# Editing an antibody Fv against UPF0235 protein glr3835

The target was UPF0235 protein glr3835 from Gloeobacterales: MRSPLPPMPDPEAFPPGAVSVDAGGITLTVWAQPRASCSEVVGWQQNAFKVRLAAPPVEGKANAECVALIAAFFGVPRRQVSLVQGQQGRHKKIRIEAPADLLLVALQKLS

The starting Fv, numbered sequentially along each chain (H: for heavy, L: for light, no prefix for target residues), was: VH: QVQLQQSGADLVRPGASVKLSCTASGFRYKVNYLHWVKQRPEQGLEWIGRINMHRQKGKYAPKFQDKATLTADTSSNTAYLQLSSLTSEDTAVYYCGRIPQMNSWGQGTTLTVSS VL: DIVMTQSQKLMSTSVGDRVSITCKASQIVRSVLAWYQQKPGQSPKPLIYLASRRQTGVPDRFTGSGSGTDFTLTINNVQSDDLADYFCLQSYSDIDTFGAGTKLELK

Folding the sequences together gives this model.
Amino acid sequence: MRSPLPPMPDPEAFPPGAVSVDAGGITLTVWAQPRASCSEVVGWQQNAFKVRLAAPPVEGKANAECVALIAAFFGVPRRQVSLVQGQQGRHKKIRIEAPADLLLVALQKLS
Amino acid sequence: QVQLQQSGADLVRPGASVKLSCTASGFRYKVNYLHWVKQRPEQGLEWIGRINMHRQKGKYAPKFQDKATLTADTSSNTAYLQLSSLTSEDTAVYYCGRIPQMNSWGQGTTLTVSS
Amino acid sequence: DIVMTQSQKLMSTSVGDRVSITCKASQIVRSVLAWYQQKPGQSPKPLIYLASRRQTGVPDRFTGSGSGTDFTLTINNVQSDDLADYFCLQSYSDIDTFGAGTKLELK
């Protein structure tokens, strides 16, 4: 009955625990490094999606910059990206609410 | 919002090589990928490839693997498209862009290959 | 490579009309499809991403639909400013590919 859809990029093709997928989007494990001169996505490092943030390590400012950077990376509106865990640390869980097809393809092309 | 500034128009002879540039500016964020697109006069768009700015590694459409070389200078946030062994078929406008994730395209660089 | 086919190379229309531009993929691309508008002498302008989502600043009269292999860009209440070339792009595979384009012109 179910026509096989072409496989999406397999979440297990990413570092362990770095990406989880559900019906509404993905949750990404992010390693944030504050105090950078410019915000940027670094790539996969230490089983996390490493980013550098042009923000002080003050919880609200670094978190807002992280959400904004991730939204820009995926090309989705900022309101679709939220911090769901790790508000006070450098290791964060970031929720992106968008079709997984777009998100996983973008991550796969990073490597 | 990131803006993409491309190098100016160029007129070159067949058999030569050329290197086109695309610089991302206005950046709150460093750009991870830049894409290159070819458009011959009154023709459609052809995807050439993309460059991973951090790894400085290109991915190419098969048609362009022996024609194009993509490089980057991350310190200046600049990507380069090198085209070799130029022929009249290489006469085109070349765009850089952040597609499909972003709505930013450069202004295009017109390359004319003429003897 | 995934071939993107826009079977309509040229479409003639009038202001106020509804126009549908089609794009067919040779393989399933799910919803990872975008639409671009290009006017003479200009860079392409993003219109639609993920088959149906409008880019910021794109008027509501532009709608995208479809998934899998068959996609449609619909322009309701065509304006003279909408007369342009329209291209689809798949980004599902590692190699992105454009359709050949559809030119929309005034009758």
């Amino acid at each position: 009955m179910r026509s096989p859809l072409p496989p999406m990029p397999d979440p297990e093709a990413f570092p362990p625990g770095a990406v989880s997928v559900d019906a509404g989007g993905i949750t990404l494990t992010v390693w944030a490094q504050p105090r950078a001169s410019c915000s940027e996505v670094v790539g996969w490092q230490q089983n996390a999606f490493k980013v550098r943030l042009a923000a002080p390590p003050v919880e609200g400012k670094a978190n807002a910059e992280c959400v904004a950077l991730i939204a820009a990376f995926f090309g989705v509106p900022r309101r679709q990206v939220s911090l769901v865990q790790g508000q006070q640390g450098r290791h964060k869980k970031i929720r992106i609410e968008a079709p997984a097809d777009l998100l996983l393809v973008a991550l796969q092309k990073l490597s | 919002q990131v803006q993409l500034q491309q190098s100016g128009a160029d007129l070159v002879r067949p058999g030569a090589s050329v290197k086109l540039s695309c610089t991302a500016s206005g950046f709150r964020y460093k750009v991870n990928y830049l894409h290159w697109v070819k458009q011959r006069p009154e023709q459609g768009l052809e995807w050439i490839g993309r460059i991973n700015m951090h790894r400085q590694k290109g991915k190419y459409a098969p048609k362009f693997q022996d024609k194009a070389t993509l490089t980057a200078d991350t310190s200046s946030n600049t990507a380069y498209l090198q085209l070799s062994s130029l022929t009249s078929e290489d006469t085109a406008v070349y765009y850089c862009g952040r597609i499909p994730q972003m709505n930013s395209w450069g202004q295009g660089t017109t390359l004319t290959v003429s003897s | 490579d995934i071939v993107m086919t826009q079977s309509q190379k040229l479409m003639s229309t009038s202001v106020g009309d509804r126009v549908s531009i089609t794009c067919k993929a040779s393989q399933i691309v799910r919803s990872v499809l975008a639409w671009y508008q290009q006017k003479p002498g200009q860079s392409p302008k993003p219109l639609i991403y993920l088959a149906s989502r409008r880019q910021t600043g794109v008027p509501d009269r532009f709608t995208g639909s479809g998934s899998g292999t068959d996609f449609t860009l619909t322009i309701n209440n065509v304006q003279s400013d909408d007369l342009a070339d329209y291209f689809c792009l798949q980004s599902y595979s590692d190699i992105d590919t454009f359709g050949a384009g559809t030119k929309l012109e005034l009758k």

All structures and binding effects here were predicted by a model, and experiments might tell a different story.

## Round 1: H:R55T

H:R55T seemed to diminish predicted affinity relative to the starting design. H:Arg55, in CDR-H2, had only grazed Leu110 and Ser111, yet with threonine there the complex could not be placed reliably. So faint a contact hardly explained the loss, though arginine's reach or charge may have mattered. The edit was dropped.

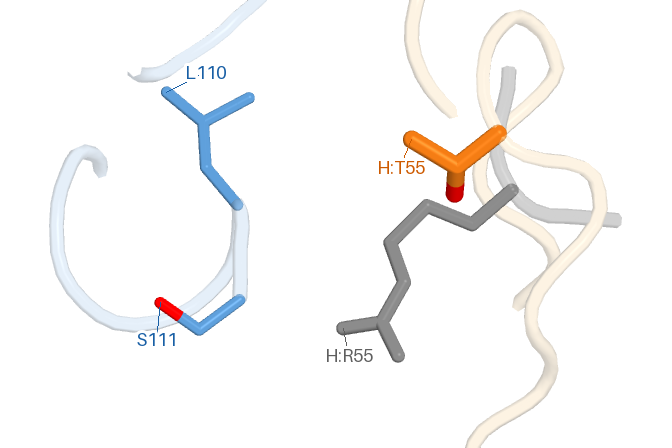
H:R55T beside Leu110 and Ser111, with the old side chain in gray, the new one in orange and target residues in blue. Here and below, any dashes link polar atoms that lie close in one sampled model; the text counts only contacts that most of the models share.

## Round 2: H:R50V/H:R55Y

With H:R50V/H:R55Y on the binder, predicted binding was far down against the parent sequence, which stayed in place. H:Arg50 had rested against Lys109 despite their shared positive charge, while H:Arg55 skimmed Leu110 and Ser111. The variant gave no trustworthy pose. Taking two arginines out of CDR-H2 altered both its shape and its charge, and I could not divide the blame between the edits.

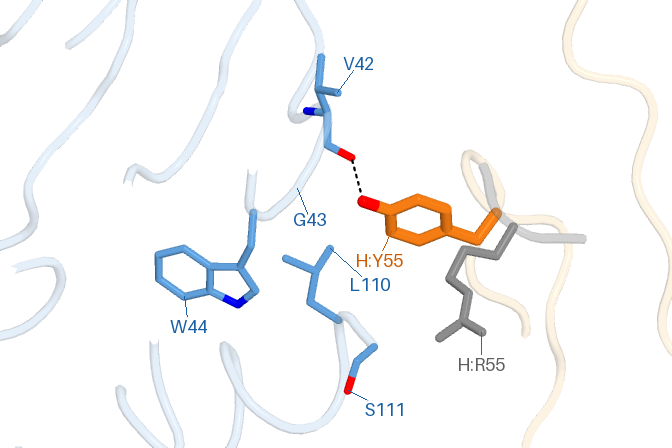
H:R55Y with target residues Val42, Gly43, Trp44, Leu110 and Ser111.

## Round 3: L:I28V

The L:I28V change seemed to do nothing to predicted binding and was not kept. In CDR-L1, L:Ile28 had lain against Pro6, in a loop near the target's N-terminus, and valine met both Leu5 and Pro6. Both side chains are branched and nonpolar, so this patch apparently did not miss the extra carbon.

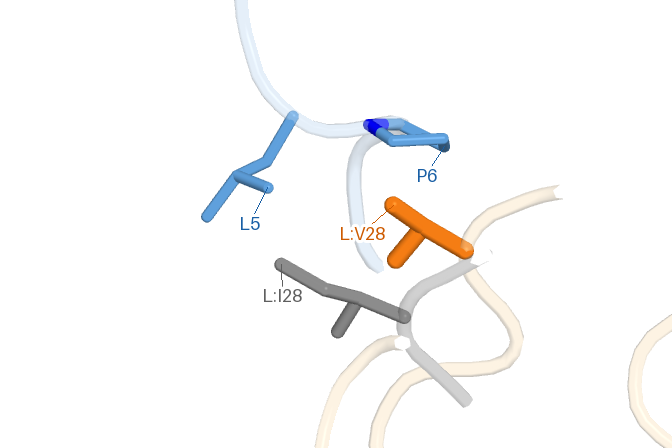
L:I28V next to the target's Leu5 and Pro6.

## Round 4: L:R30S/L:S31R

Basically, L:R30S/L:S31R pushed predicted binding steeply downward, and the pair was discarded. L:Arg30 had formed a salt bridge with Asp101, leaned on Met8 and Asp101, and hydrogen-bonded to the Pro6 backbone. L:Ser31 had scarcely reached Asp101. Moving the arginine one place along preserved net charge but left the pose uncertain. This suggested that its exact location mattered, although neither edit was tested alone.

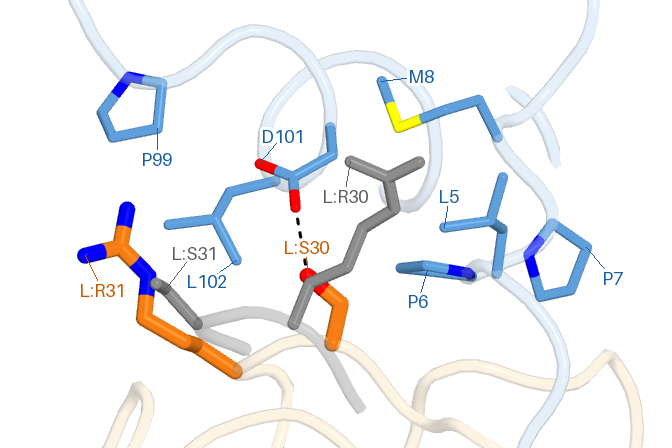
L:R30S/L:S31R with target residues Leu5 to Met8, Pro99, Asp101 and Leu102.

## Round 5: H:Y33F

H:Y33F seemed to enhance modelled affinity, and the variant became the parent sequence. H:Tyr33, in CDR-H1, had sat against Lys109 and Leu110 and hydrogen-bonded to their backbone. Phenylalanine kept the packing without those bonds. Elsewhere, L:Tyr92 picked up Val105 and L:Leu50 let go of Pro99. A hydroxyl must shed water to enter an interface, and perhaps its bonds here did not repay that cost.

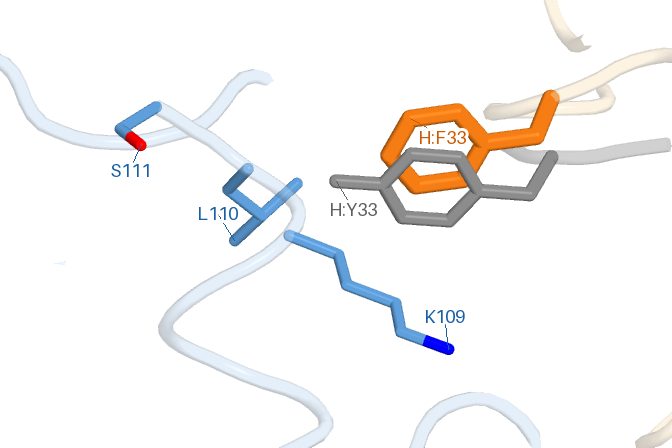
H:Y33F beside the target's Lys109, Leu110 and Ser111.

## Round 6: H:H54P

With H:H54P on the binder, computed binding was up against the parent sequence, and the edit was carried forward. H:His54 had hydrogen-bonded to Glu40 and pressed against Val42 on a target strand, whereas proline merely brushed Val41. H:Phe27 gained contact with Ala72 and L:Leu50 recovered Pro99, while L:Tyr92 lost Val105. The local contacts did not explain the improvement. Proline restricts the backbone, so it may have steadied CDR-H2 in a useful shape.

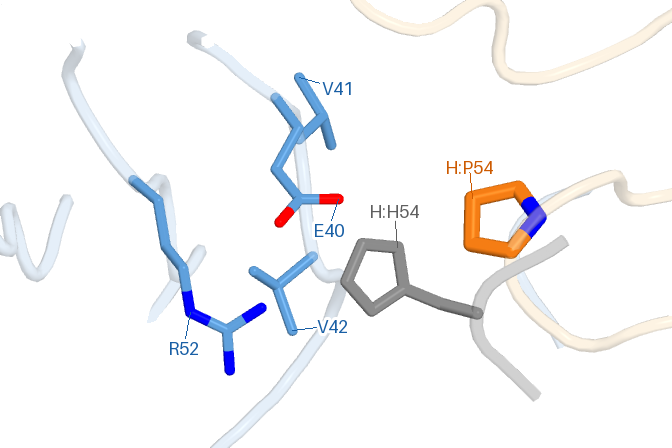
H:H54P with target residues Glu40, Val41, Val42 and Arg52.

## Round 7: H:R50K

The H:R50K change seemed to hurt predicted binding badly, so arginine stayed. H:Arg50 had lain against Lys109, and with lysine no dependable pose emerged. Positive charge alone was evidently insufficient. I suspected that the flat guanidinium group supplied packing or support for nearby loops that lysine could not, which would also fit the loss with valine in round 2.

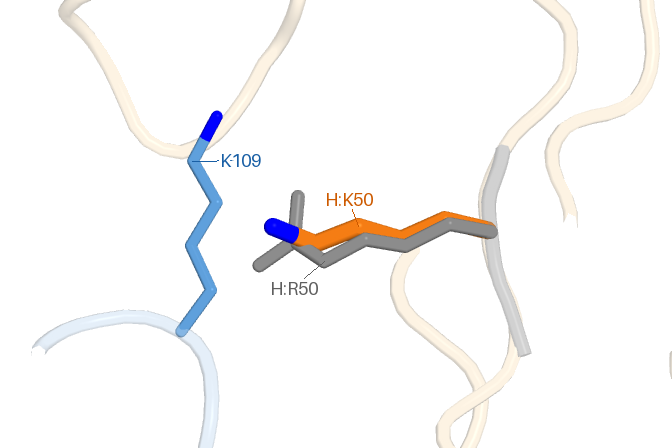
H:R50K near the target's Lys109, with the variant laid onto the pose of the parent sequence.

## Round 8: H:R28L/H:Q101L

H:R28L/H:Q101L drove modelled binding far downward and was rejected. H:Arg28 had made a salt bridge to Glu65 while sitting near the similarly charged Arg78, and H:Gln101 in CDR-H3 had contacted Leu102. With leucine at both positions, the binding geometry was too uncertain to read. Losing either polar side chain could have been responsible, and this round could not separate them.

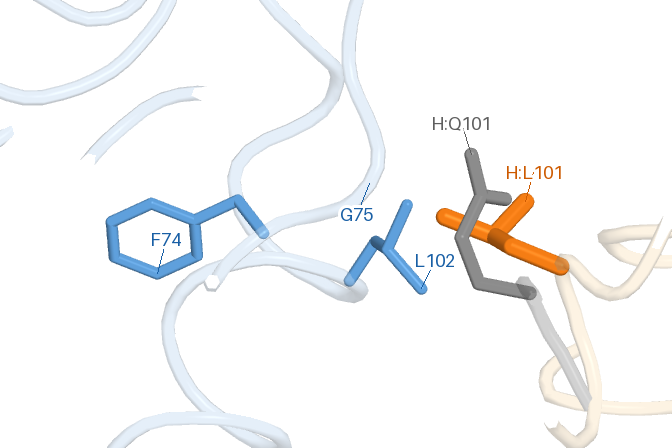
H:Q101L with the target's Phe74, Gly75 and Leu102.

## Round 9: L:I28M

L:I28M seemed to leave predicted affinity intact, and the parent sequence stood. Isoleucine by now touched Leu5 and Pro6, while methionine held only Leu5. L:Tyr92 gained Met8, and L:Arg30 lost its hydrogen bond to the Pro6 backbone. Together with the valine result, this suggested a position that accepted nonpolar side chains of several shapes.

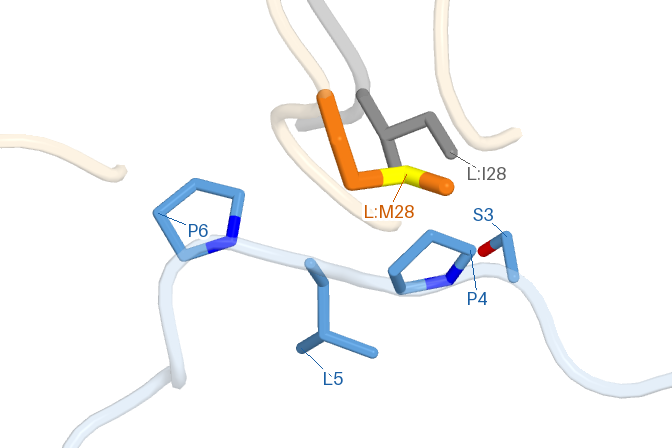
L:I28M alongside target residues Ser3, Pro4, Leu5 and Pro6.

## Round 10: H:Q101T/L:D94E

With H:Q101T/L:D94E on the binder, predicted binding was down against the parent sequence, and neither edit was kept. Threonine met Leu102 just as glutamine had. In CDR-L3, L:Asp94 had grazed Lys109, and the longer glutamate made only glancing contact with Gln108 and Lys109. These small differences did not account for the decline or show which edit caused it.

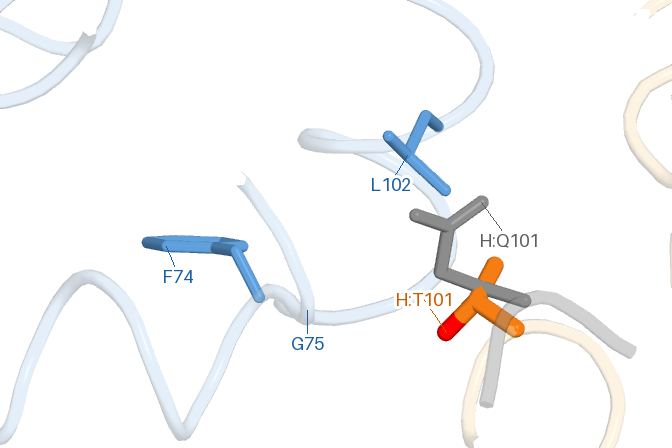
H:Q101T near target residues Phe74, Gly75 and Leu102.

## Round 11: H:Y29A

The H:Y29A change seemed to hurt computed binding severely and was dropped. H:Tyr29 had stretched from Ser39 in a target loop to Ala68, Leu69 and Ala72 on a helix. Alanine retained only Ser39. H:Phe33 gained Phe73, while L:Arg30 lost its bond to the Pro6 backbone. Most likely the tyrosine ring had covered a nonpolar helical surface that a methyl group could not reach.

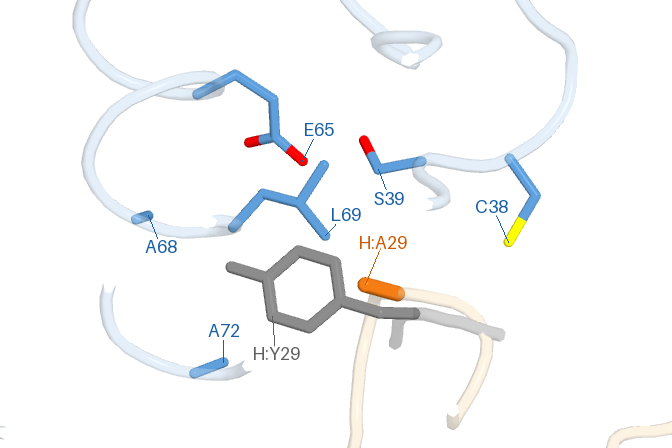
H:Y29A with the target's Cys38, Ser39, Glu65, Ala68, Leu69 and Ala72.

## Round 12: H:K30R/H:P100L

Basically, H:K30R/H:P100L pushed predicted binding upward, and both edits entered the parent sequence. Like the lysine before it, H:Arg30 lay against Cys38 and Glu40 and shared a main-chain hydrogen bond with Ser39. H:Pro100 had made no lasting target contact, and leucine just reached Leu102. H:Phe33 also gained Phe73. Arginine may have suited the surface around acidic Glu40, or removing proline may have relaxed CDR-H3, but neither edit could be credited alone.

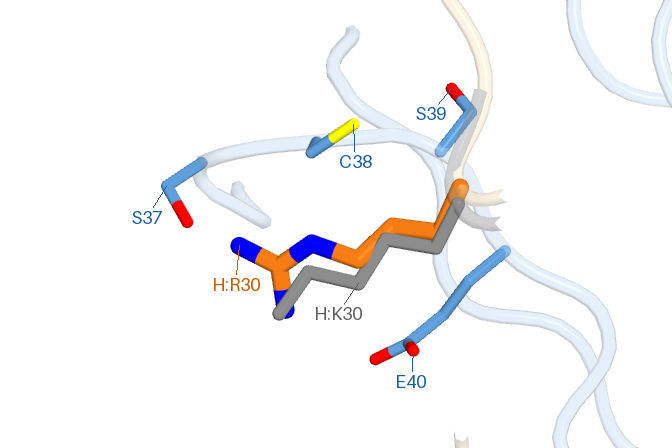
H:K30R beside target residues Ser37, Cys38, Ser39 and Glu40.

## Round 13: H:R55K

H:R55K seemed to leave modelled affinity unchanged and was not adopted. In this parent sequence H:Arg55 hydrogen-bonded to the Val42 backbone, whereas lysine only brushed that residue. L:Val32 gained Asp101 and H:Phe33 lost Phe73. The hydrogen bond thus looked dispensable. Given threonine's result on an earlier background, a long, positive side chain may have been what counted.

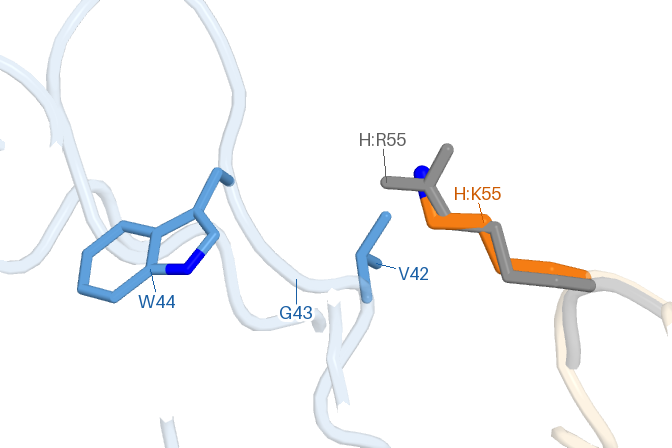
H:R55K with the target's Val42, Gly43 and Trp44.

## Round 14: L:L50F

With L:L50F on the binder, computed binding was flat against the parent sequence, so leucine remained. L:Leu50, in CDR-L2, had nestled against Pro99 and Leu102. Phenylalanine kept those partners and added Asp101. Leucine probably covered the useful nonpolar surface already, and a ring next to a carboxylate offered little more.

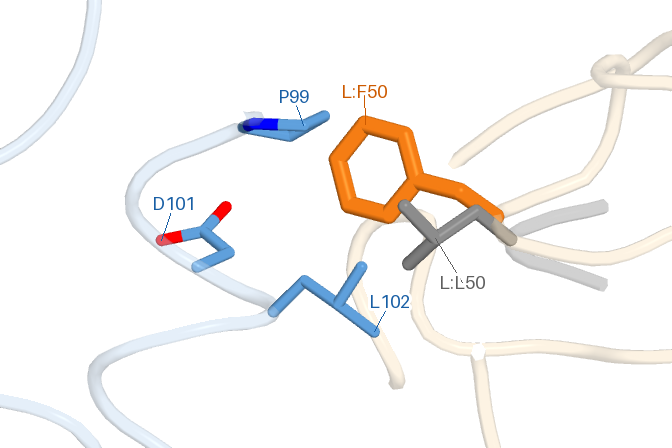
L:L50F among target residues Pro99, Asp101 and Leu102.

## Round 15: H:R28I

The H:R28I change seemed to do nothing for predicted affinity and was set aside. Isoleucine found no stable target partner, giving up the Glu65 salt bridge but also removing the charge near Arg78, effects that may have cancelled. H:Phe27 lost Ala72 and L:Tyr92 gained Pro9. This tolerance cast suspicion on H:Q101L in round 8, though both the background and the replacement at H:Arg28 differed.

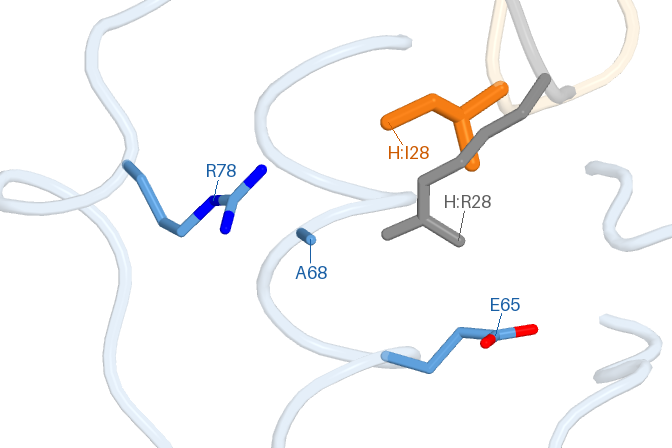
H:R28I with the target's Glu65, Ala68 and Arg78.

## Round 16: H:F33Y/H:R55K

H:F33Y/H:R55K pushed modelled binding downward, and the parent sequence was retained. Tyrosine preserved the ring's contacts with Phe73, Lys109 and Leu110 and restored hydrogen bonding to the backbone of the latter two. H:Lys55 lacked arginine's bond to Val42 and only skimmed Leu110 and Ser111. Since H:R55K alone had been neutral, the hydroxyl was the likelier cause, in agreement with round 5.

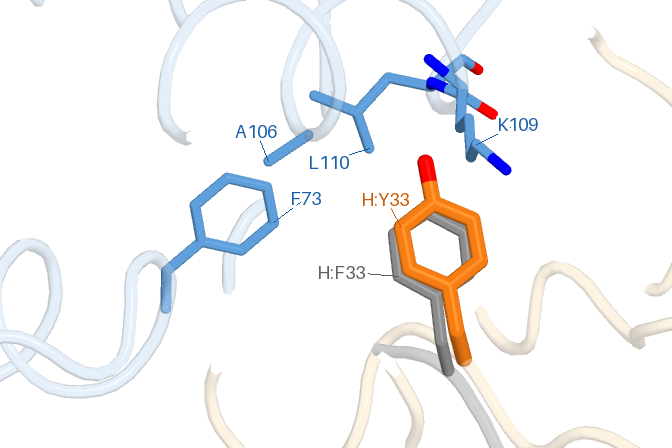
H:F33Y beside target residues Phe73, Ala106, Lys109 and Leu110.

## Round 17: H:N52S

H:N52S seemed to leave computed affinity intact and was not carried forward. Asparagine and serine alike made only slight contact with Leu110. Around them, H:Tyr29 gained Glu65 and H:Pro54 settled onto Val41 and Leu110, while H:Arg30 and H:Asn32 lost their hydrogen bonds to the backbone of Ser39 and Val41, respectively. The added packing may have offset the missing bonds.

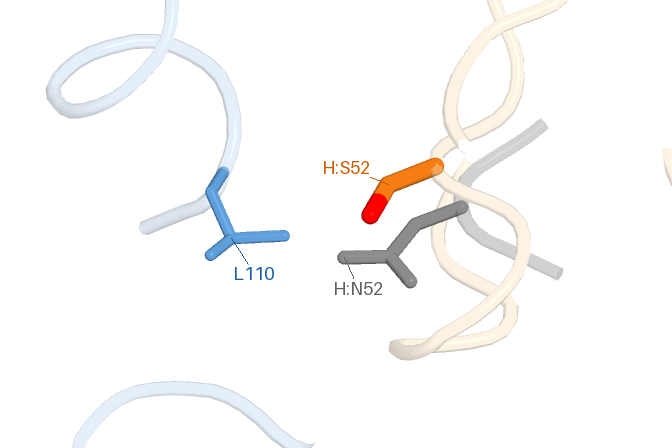
H:N52S next to the target's Leu110.

## Round 18: H:N32A

With H:N32A on the binder, predicted binding was level with the parent sequence, which was kept. H:Asn32 had hydrogen-bonded to the Val41 backbone and touched Phe73. Alanine maintained only the Phe73 contact, and H:Met102 gained Phe74. Either the hydrogen bond was worth little or the new nonpolar contact made up for it.

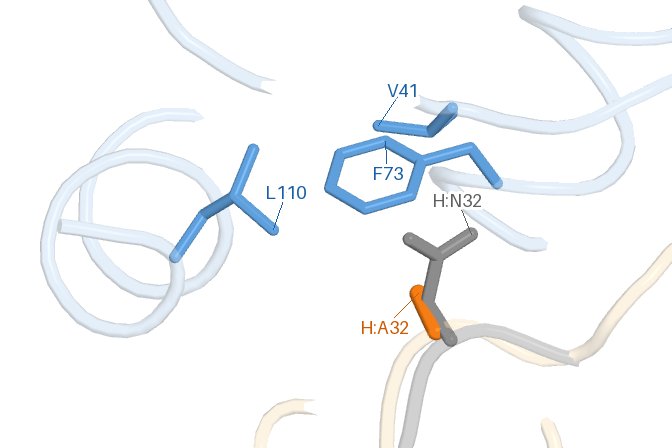
H:N32A with target residues Val41, Phe73 and Leu110.

## The resulting design

The best design came from round 12 and carried H:K30R/H:Y33F/H:H54P/H:P100L. It was predicted to bind far better than the starting Fv, and its interface was modelled with confidence.

Its sequence was: VH: QVQLQQSGADLVRPGASVKLSCTASGFRYRVNFLHWVKQRPEQGLEWIGRINMPRQKGKYAPKFQDKATLTADTSSNTAYLQLSSLTSEDTAVYYCGRILQMNSWGQGTTLTVSS VL: DIVMTQSQKLMSTSVGDRVSITCKASQIVRSVLAWYQQKPGQSPKPLIYLASRRQTGVPDRFTGSGSGTDFTLTINNVQSDDLADYFCLQSYSDIDTFGAGTKLELK

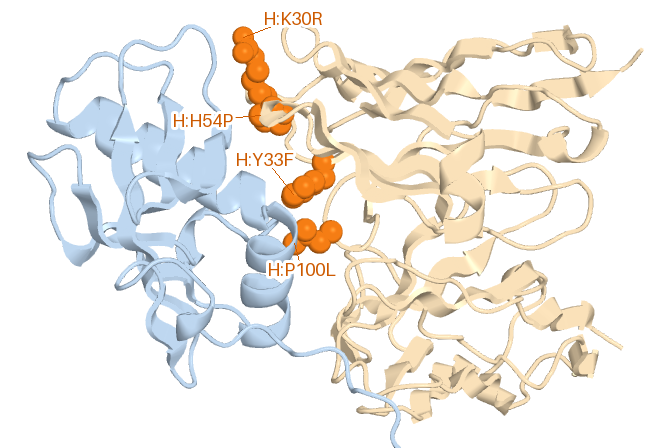
The whole final complex, with the target in pale blue, the binder in pale orange and side chains that differ from the start as orange spheres.

## What this target wanted from a binder

The predictions favored two aromatic residues in CDR-H1: H:Tyr29 over Ala68, Leu69 and Ala72, and H:Phe33, without a hydroxyl, against Phe73, Lys109 and Leu110. In CDR-H2 they favored H:Arg50 beside Lys109, H:Pro54, and a long, positive side chain such as H:Arg55. H:Arg30 and H:Leu100 were supported only as a pair.

On the light chain, the models favored keeping L:Arg30 at Asp101, judging from a double edit. Nonpolar alternatives were tolerated at L:Ile28 and L:Leu50. L:Ser91 and L:Asp96 held Lys109 through a backbone hydrogen bond and a salt bridge, respectively, but were never varied.

For predicted affinity, the things to avoid were trimming H:Tyr29, replacing H:Arg50 even with lysine, putting threonine at H:Arg55, shifting the CDR-L1 arginine and, less certainly, replacing H:Gln101. Polar contacts alone were a poor guide, since those of H:Arg28, H:Asn32 and H:Arg55 could each be given up at little computed cost.